# Side-chain swaps in a nanobody against ferredoxin III

The target is ferredoxin III from Alphaproteobacteria.

Target sequence: MGEHKTRGGATWTPQYLTEIDPVTCIGCGRCFKVCPQNVMTLYGVNDEGEILGAVTQDDDDDFDGDLNRKIMAVEHPDSCIGCNACSKVCPKNCQTHVSADTLSA

Starting nanobody, numbered sequentially along the chain: EVQLVESGGGLVQPGGSLRLSCAASGRPPAIFYHGWFRQAPGKGRELVASIRDYDGTTYYPDSVEGRFTISRDNAKRMVYLQMNSLRAEDTAVYYCAASQSINYYGRYKYWGQGTQVTVSS

In silico complex, binder last:
């Protein structure tokens, strides 16, 4: 791991996003909007809980009327820089992060 | 609540074929993959086939590629494993599993009870 400090020298520990609970996620997109990296992808889900396919936030594809809700998935966890901003904006507390200290120990 | 129930195991001669079935009951939330695993006595559980639910993309390890085929019938909520050209080394308990992970080798959370496949003369 590289040095992790604020501009003022305070120690900072990266918190890497590893999982989003698909049962709890409401698909609001706040975590995607705040993420500076390509870590997450939005997926459409039907009323039986089945994945329909990838969607974008602006995509109006309703999968022939099957789209019931959207969920966020961690598609590229290796792109995560550990900024933890997604945790701060999630209204459902559905995310799991792992500390860089825990991974390195 | 999600339950997976395997069927179709049995005794078969080398070179023979079997088709395993996996019935899913309940409403599995946000499943990305179904897979088949096997576990021979004294060995770890190994993935032998996986299928991404929404587009049908498949994965097979080299040990079974060309001999095993996973398929899924969404309308019937069934997952199948066609096993051809069976060898003694394929003898194992076979498990159906489902994963909410977007990675085909991520954590499989839902498991069936297993069905025995024995390949012997």
């Amino acid at each position: 791991m590289g040095e992790h400090k604020t501009r003022g020298g305070a120690t900072w520990t990266p918190q890497y996003l590893t999982e989003i609970d698909p049962v709890t996620c409401i698909g609001c997109g706040r975590c995607f909007k705040v993420c500076p990296q390509n870590v997450m992808t939005l997926y459409g889900v039907n009323d039986e809980g089945e994945i329909l396919g990838a969607v974008t936030q602006d995509d109006d594809d309703d999968f022939d009327g099957d789209l019931n809700r959207k969920i966020m998935a961690v598609e590229h966890p290796d792109s995560c820089i550990g900024c933890n901003a997604c945790s701060k904006v999630c209204p459902k507390n559905c995310q799991t992060h792992v500390s860089a200290d825990t991974l390195s120990a | 609540e999600v339950q997976l129930v395997e069927s179709g195991g049995g005794l078969v001669q080398p070179g023979g074929s079997l088709r395993l079935s996996c019935a899913a009951s309940g409403r599995p939330p946000a499943i990305f993959y179904h897979g088949w695993f096997r576990q021979a006595p004294g060995k770890g559980r190994e993935l032998v086939a996986s299928i991404r639910d929404y587009d049908g993309t498949t994965y097979y390890p080299d040990s079974v590629e060309g001999r095993f085929t996973i398929s899924r019938d969404n309308a019937k909520r069934m997952v199948y494993l066609q096993m051809n050209s069976l060898r003694a080394e394929d003898t194992a308990v076979y498990y159906c599993a489902a994963s909410q992970s977007i990675n085909y080798y991520g954590r499989y959370k839902y498991w069936g009870q297993g069905t025995q496949v024995t390949v012997s003369s």

Every structure and every effect on binding described here is a computed prediction, not a measurement.

## CDR3 and CDR1 beside the target's loops

Carrying N103H, the binder is predicted to bind better than the starting design. N103, in CDR3, makes no lasting contact with the target. H103 hydrogen-bonds to the backbone of target E75 and rests against E75 and the helix residue P77, while binder I102 gains contact with target A73. The imidazole probably helps by combining a hydrogen-bonding group with a flat face. This mutant becomes the running best.

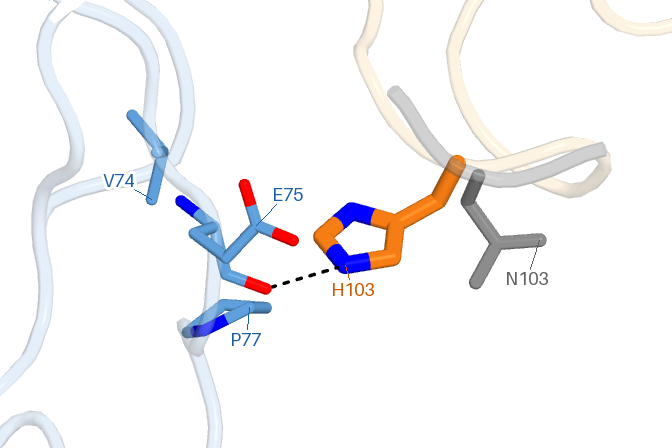
N103H near target V74, E75 and P77, with the old side chain gray, the new one orange and target residues blue. Dashes in these pictures mark polar contacts in a single prediction; a bond that most other predictions lack is treated as absent in the text.

The modelled interface after P29V is plausibly as stable as before. In CDR1, P29 lies against target V23, whereas V29 only grazes V23, E48 and G49. Binder I102 gains contact with target V74, and the binder's framework residue R77 loses its salt bridges to target E48 and E50, which suggests that these bridges are dispensable. The swap is not kept.

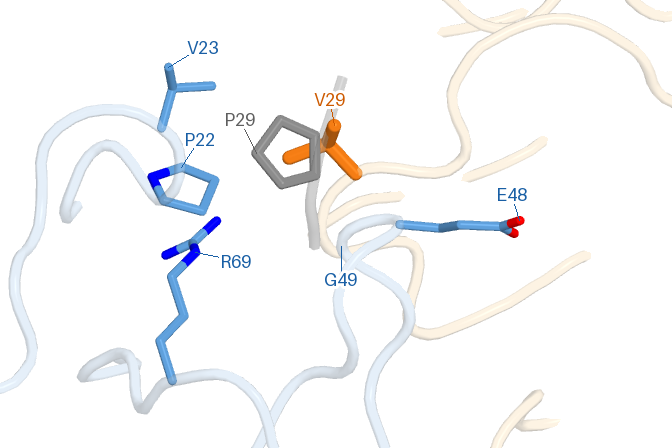
P29V with target P22, V23, E48, G49 and R69.

H103D is a predicted loss for binding. The mutant cannot be placed reliably on the target, so the new side chain's contacts are unknown. Aspartate lacks the ring that meets target E75 and P77, and its charge may be repelled by E75. H103 stays.

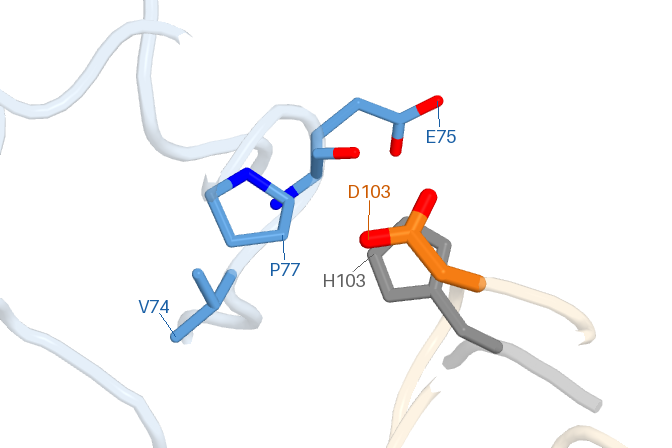
H103D with target V74, E75 and P77.

## CDR2 and CDR1 around target Y43 and I51

Carrying Y54T, the binder is expected to bind far worse than the running best. Y54, in CDR2, lies against target Y43 and I51, and with threonine the complex has no dependable arrangement. A short, branched side chain probably cannot cover this largely nonpolar patch as a ring does. The swap is rejected.

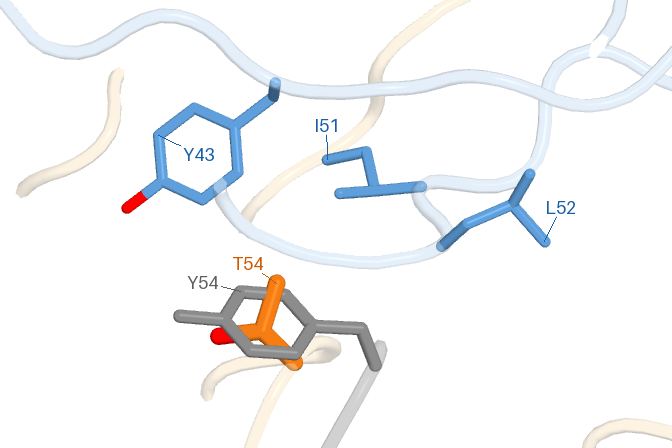
Y54T with target Y43, I51 and L52.

After I31L, the computed interface is plausibly less stable. Both side chains at this CDR1 position only brush target I51. Binder R77 loses its salt bridges to target E48 and E50, but that also happens with P29V at no evident cost, so the contacts leave the result unexplained. I31 is retained.

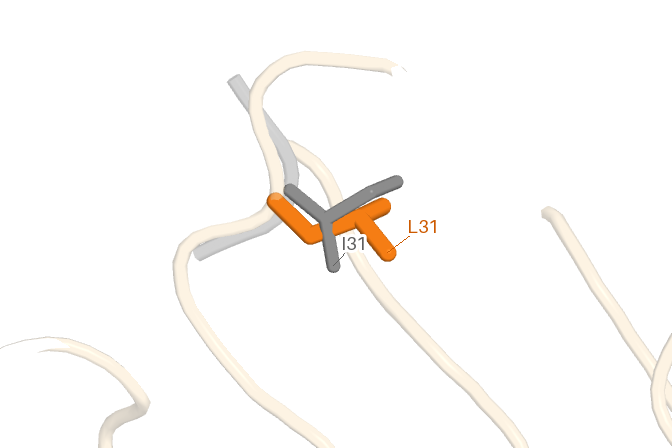
I31L, with no target residue close enough to be drawn.

Y54N is a large predicted loss for binding. As with threonine, the binder's position on the target becomes uncertain. The shared outcome of these small polar replacements suggests that target Y43 and I51 need the broad surface of the tyrosine ring. Y54 remains.

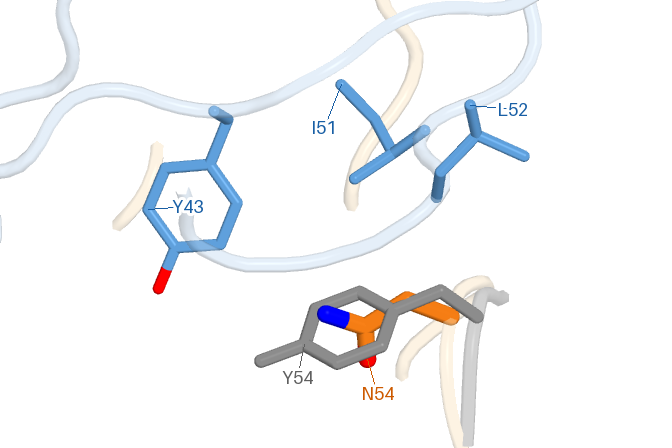
Y54N laid onto the earlier design's pose, with target Y43, I51 and L52.

## CDR1 and CDR3 from target P22 to E75

Carrying A30M, the binder is predicted to bind far worse than the running best. A30, in CDR1, touches target P22 and forms a backbone-to-backbone hydrogen bond with target G49. The methionine mutant gives no trustworthy complex, so its contacts cannot explain the loss, though added nonpolar bulk alone appears not to suit this site. The swap is dropped.

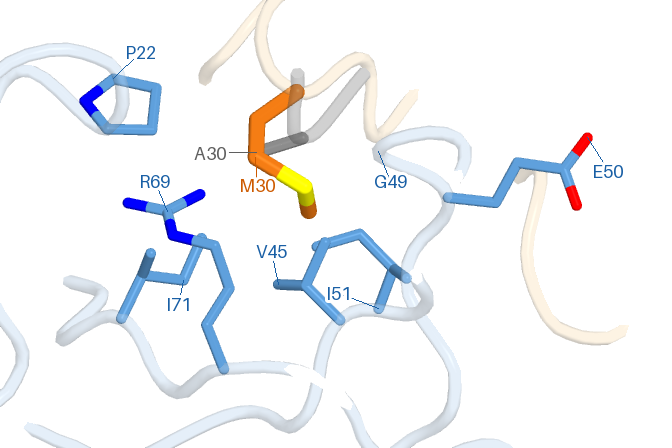
A30M laid onto the earlier design's pose, with target P22, V45, G49, E50, I51, R69 and I71.

The modelled interface after F32L/I102T/Y105K is plausibly less stable. In CDR1, L32 keeps the contacts of F32 with target Y43 and I51 but not A73. In CDR3, I102 sits against target Y43, A73 and E75, whereas T102 only skims V74 and E75. Y105 grazes target P77, and K105 has no persistent partner.

Elsewhere, binder R52 gains a salt bridge to target E75, S101 a hydrogen bond to the target's V74 backbone, and Y104 a contact with target D78. Binder H103 loses its hydrogen bond and binder R77 its salt bridges. The new contacts apparently do not make up for the lost ones, but no single swap can be blamed. None is kept.

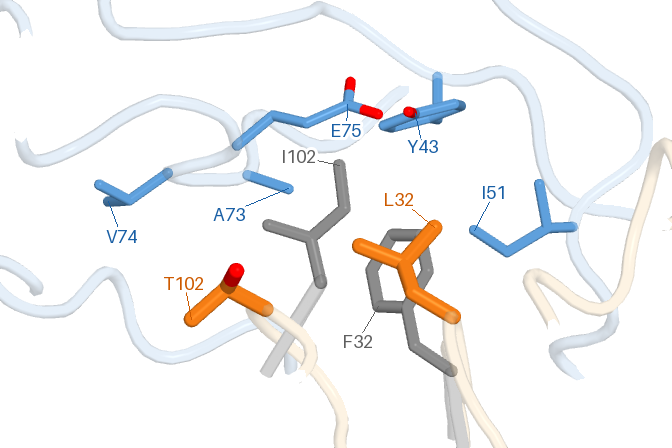
F32L and I102T with target Y43, I51, A73, V74 and E75.

F32N/Y54R/Q100R is a large predicted loss for binding, and the mutant finds no reliable placement. It replaces the binder rings that cover target Y43 and I51 with polar or charged groups, and also changes the CDR3 glutamine that touches target P22. Removing Y54 may be enough, given the earlier mutants there, but the effects cannot be separated. The running best is unchanged.

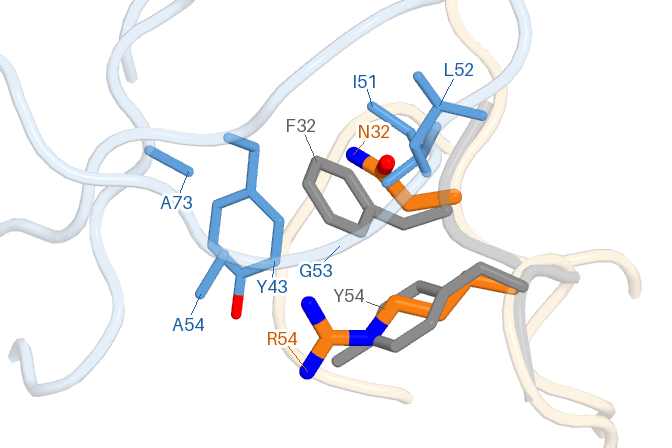
Y54R and F32N laid onto the earlier design's pose, with target Y43, I51, L52, G53, A54 and A73.

Carrying Q100N, the binder is expected to bind worse than the running best. Q100 reaches target P22, and asparagine offers the same amide on a chain one carbon shorter. Lost reach is a possible cause, although the mutant's pose is too uncertain to confirm it. Q100 stays.

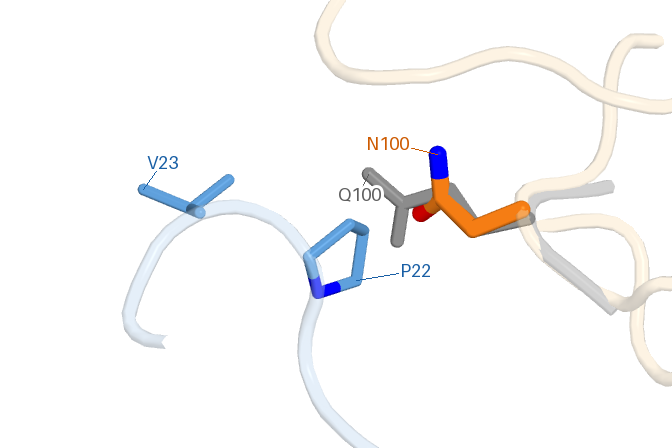
Q100N with target P22 and V23.

The computed interface after A30Y is plausibly more stable. Y30 preserves the contact with target P22 and the backbone hydrogen bond to G49, extends over V23, V45 and I71, and hydrogen-bonds to R69. Binder P29 gains contact with target G49, while binder Q100 leaves P22. In contrast to methionine, tyrosine offers a rigid ring with a polar tip, which seems to suit a nonpolar surface bordered by arginine. A30Y joins N103H in the running best.

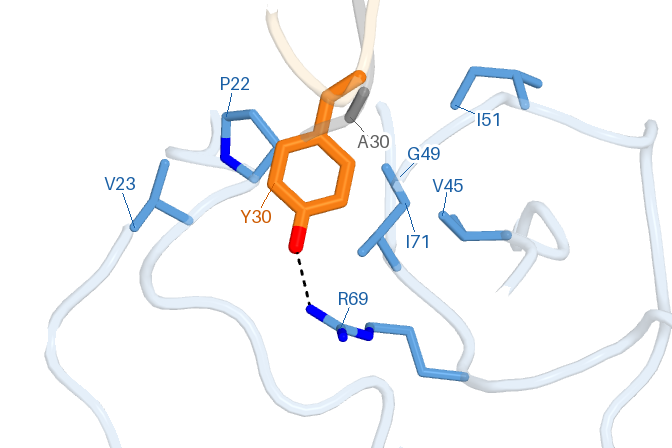
A30Y with target P22, V23, V45, G49, I51, R69 and I71.

## The CDR loops along target E48 to I51

F32W/D53R/K109D is a predicted gain for binding. In the running best, F32 now meets only target Y43 and I51, and the larger W32 also reaches A73. In CDR2, D53 has no stable partner, whereas R53 forms a salt bridge with target E50. Position 109, in CDR3, makes no lasting contact with either side chain, and binder Y30 loses touch with target I71. Wider aromatic coverage and a positive charge beside an acidic loop are both plausible contributors, but neither is tested alone. All three swaps enter the running best.

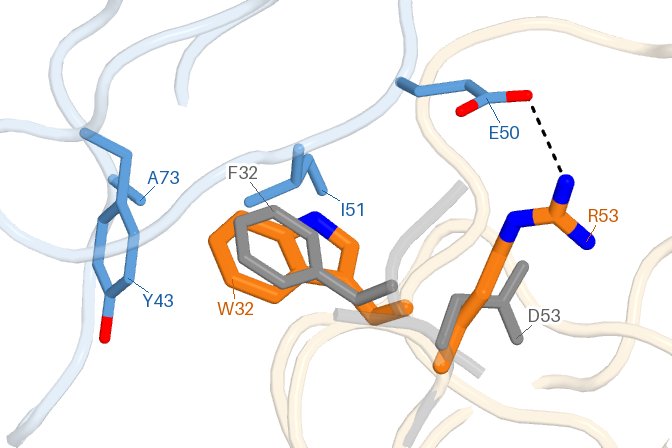
F32W and D53R with target Y43, E50, I51 and A73.

Carrying R27Y/Y30V/W32V, the binder is predicted to bind far worse than the running best, and it has no well-defined position on the target. The mutant gives up the charge of R27, a CDR1 residue that in the running best forms salt bridges with target E48 and E50. It also shrinks the rings at binder positions 30 and 32 to valines, probably leaving nonpolar target surface uncovered. Each swap's share is unknown, and all are discarded.

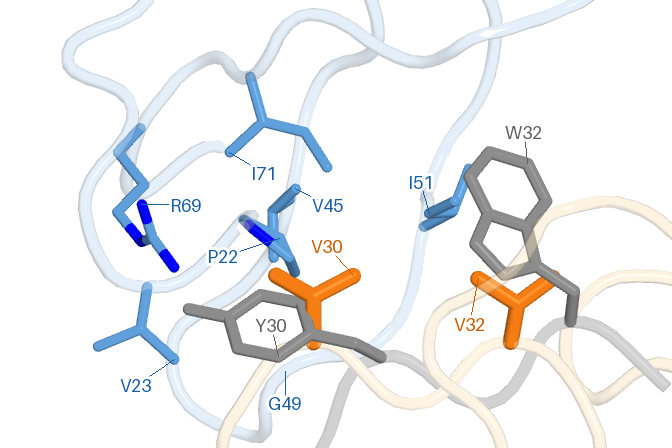
Y30V and W32V with target P22, V23, V45, G49, I51, R69 and I71.

The modelled interface after R27Y/Y30L/H103F is plausibly much less stable, again without a dependable arrangement. Tyrosine cannot replace the salt bridges of binder R27, leucine cannot hydrogen-bond to target R69, and phenylalanine lacks the ring nitrogens with which H103 can bond to the target's E75 backbone. Any of these losses could matter, and the mutant is not carried forward.

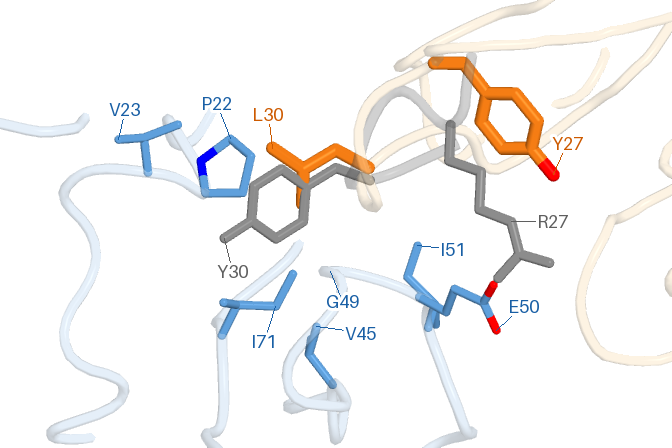
Y30L and R27Y laid onto the earlier design's pose, with target P22, V23, V45, G49, E50, I51 and I71.

## CDR1 positions 29 to 31

I31T is predicted to be binding-neutral. Threonine, like isoleucine, makes only glancing contact with target I51, and binder Y30 regains contact with target I71. Isoleucine and threonine both branch at the beta carbon while leucine does not, so loop shape may matter more here than contact, although I31L was tried in an earlier design. I31 is retained.

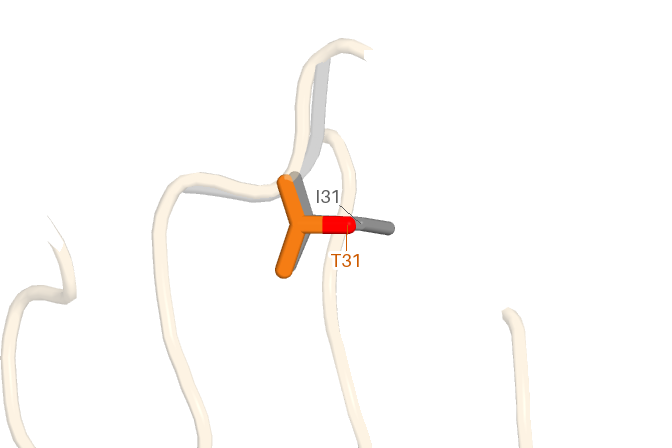
I31T, with no target residue close enough to be drawn.

Carrying Y30N, the binder is expected to bind far worse than the running best, and the complex cannot be modelled with confidence. Asparagine can form hydrogen bonds but is probably too short and polar to span target P22, V23 and V45 and reach R69. This single swap supports the value of tyrosine, though size cannot be the whole explanation, since alanine is tolerated in earlier designs. Y30 stays.

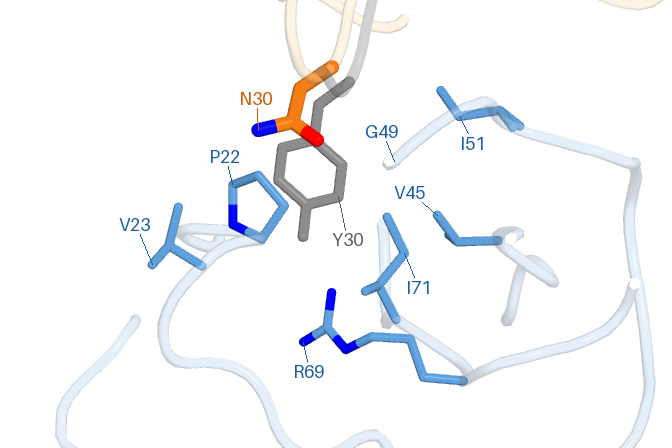
Y30N laid onto the earlier design's pose, with target P22, V23, V45, G49, I51, R69 and I71.

After P29K, the computed interface is plausibly as stable as before. P29 touches target G49, and K29 lies along both E48 and G49. The lysine forms no salt bridge with this acidic loop, which may be why its charge brings no benefit. The swap is not adopted.

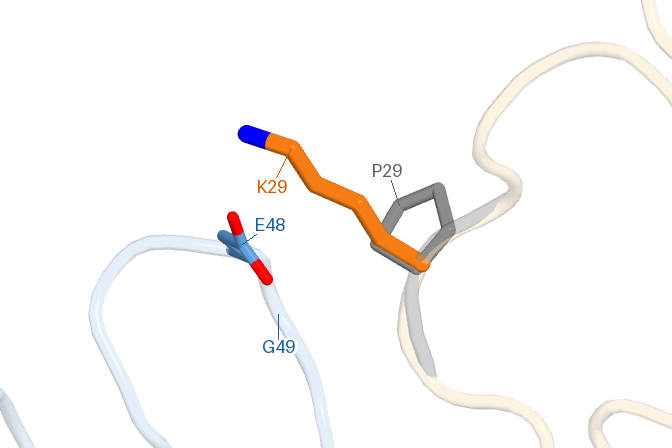
P29K with target E48 and G49.

P29G is binding-neutral in the prediction. G29 trades the contact with target G49 for a backbone-to-backbone hydrogen bond with E48. Binder P28 gains contact with target E50 as binder R27 loses its salt bridge there, and binder Y30 shifts from target V45 toward R69 and I71. These changes appear to balance, and the running best keeps P29.

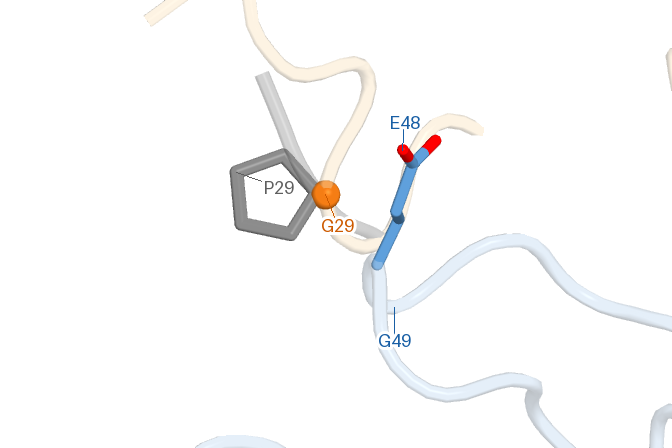
P29G with target E48 and G49.

## The interface as a whole

The best design overall carries A30Y/F32W/D53R/N103H/K109D. It is predicted to bind far better than the starting nanobody, with moderate confidence in the modelled interface.

Its sequence is: EVQLVESGGGLVQPGGSLRLSCAASGRPPYIWYHGWFRQAPGKGRELVASIRRYDGTTYYPDSVEGRFTISRDNAKRMVYLQMNSLRAEDTAVYYCAASQSIHYYGRYDYWGQGTQVTVSS

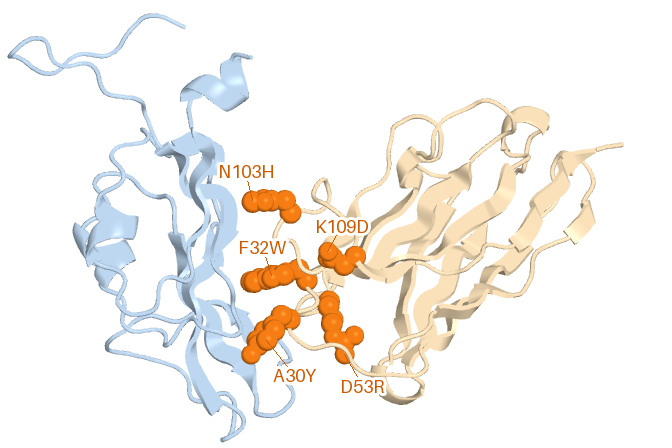
The whole final complex, with the target pale blue, the binder pale orange and side chains that differ from the start as orange spheres.

The predictions favor aromatic side chains over the target's nonpolar surface. Binder Y30 covers target P22, V23 and V45 and hydrogen-bonds to R69, while its backbone pairs with G49. Binder W32 and Y54 share target Y43 and I51, with W32 extending to A73 and Y54 to L52 and G53. In CDR3, the nonpolar I102 meets target Y43, V74 and E75, and H103 supplies a hydrogen-bonding ring beside target E75 and P77. Arginines at binder positions 27 and 53 complement the acidic loop bearing target E48 and E50, although they and W32 are tested only alongside other swaps.

Binder position 29 tolerates varied side chains, and position 31 accepts threonine, though neither offers a predicted gain. The predictions argue against small polar residues at 54, methionine or asparagine at 30, aspartate at 103, leucine at 31 and asparagine at 100. Above all, they disfavor removing the rings that cover the target from P22 across to Y43 and I51.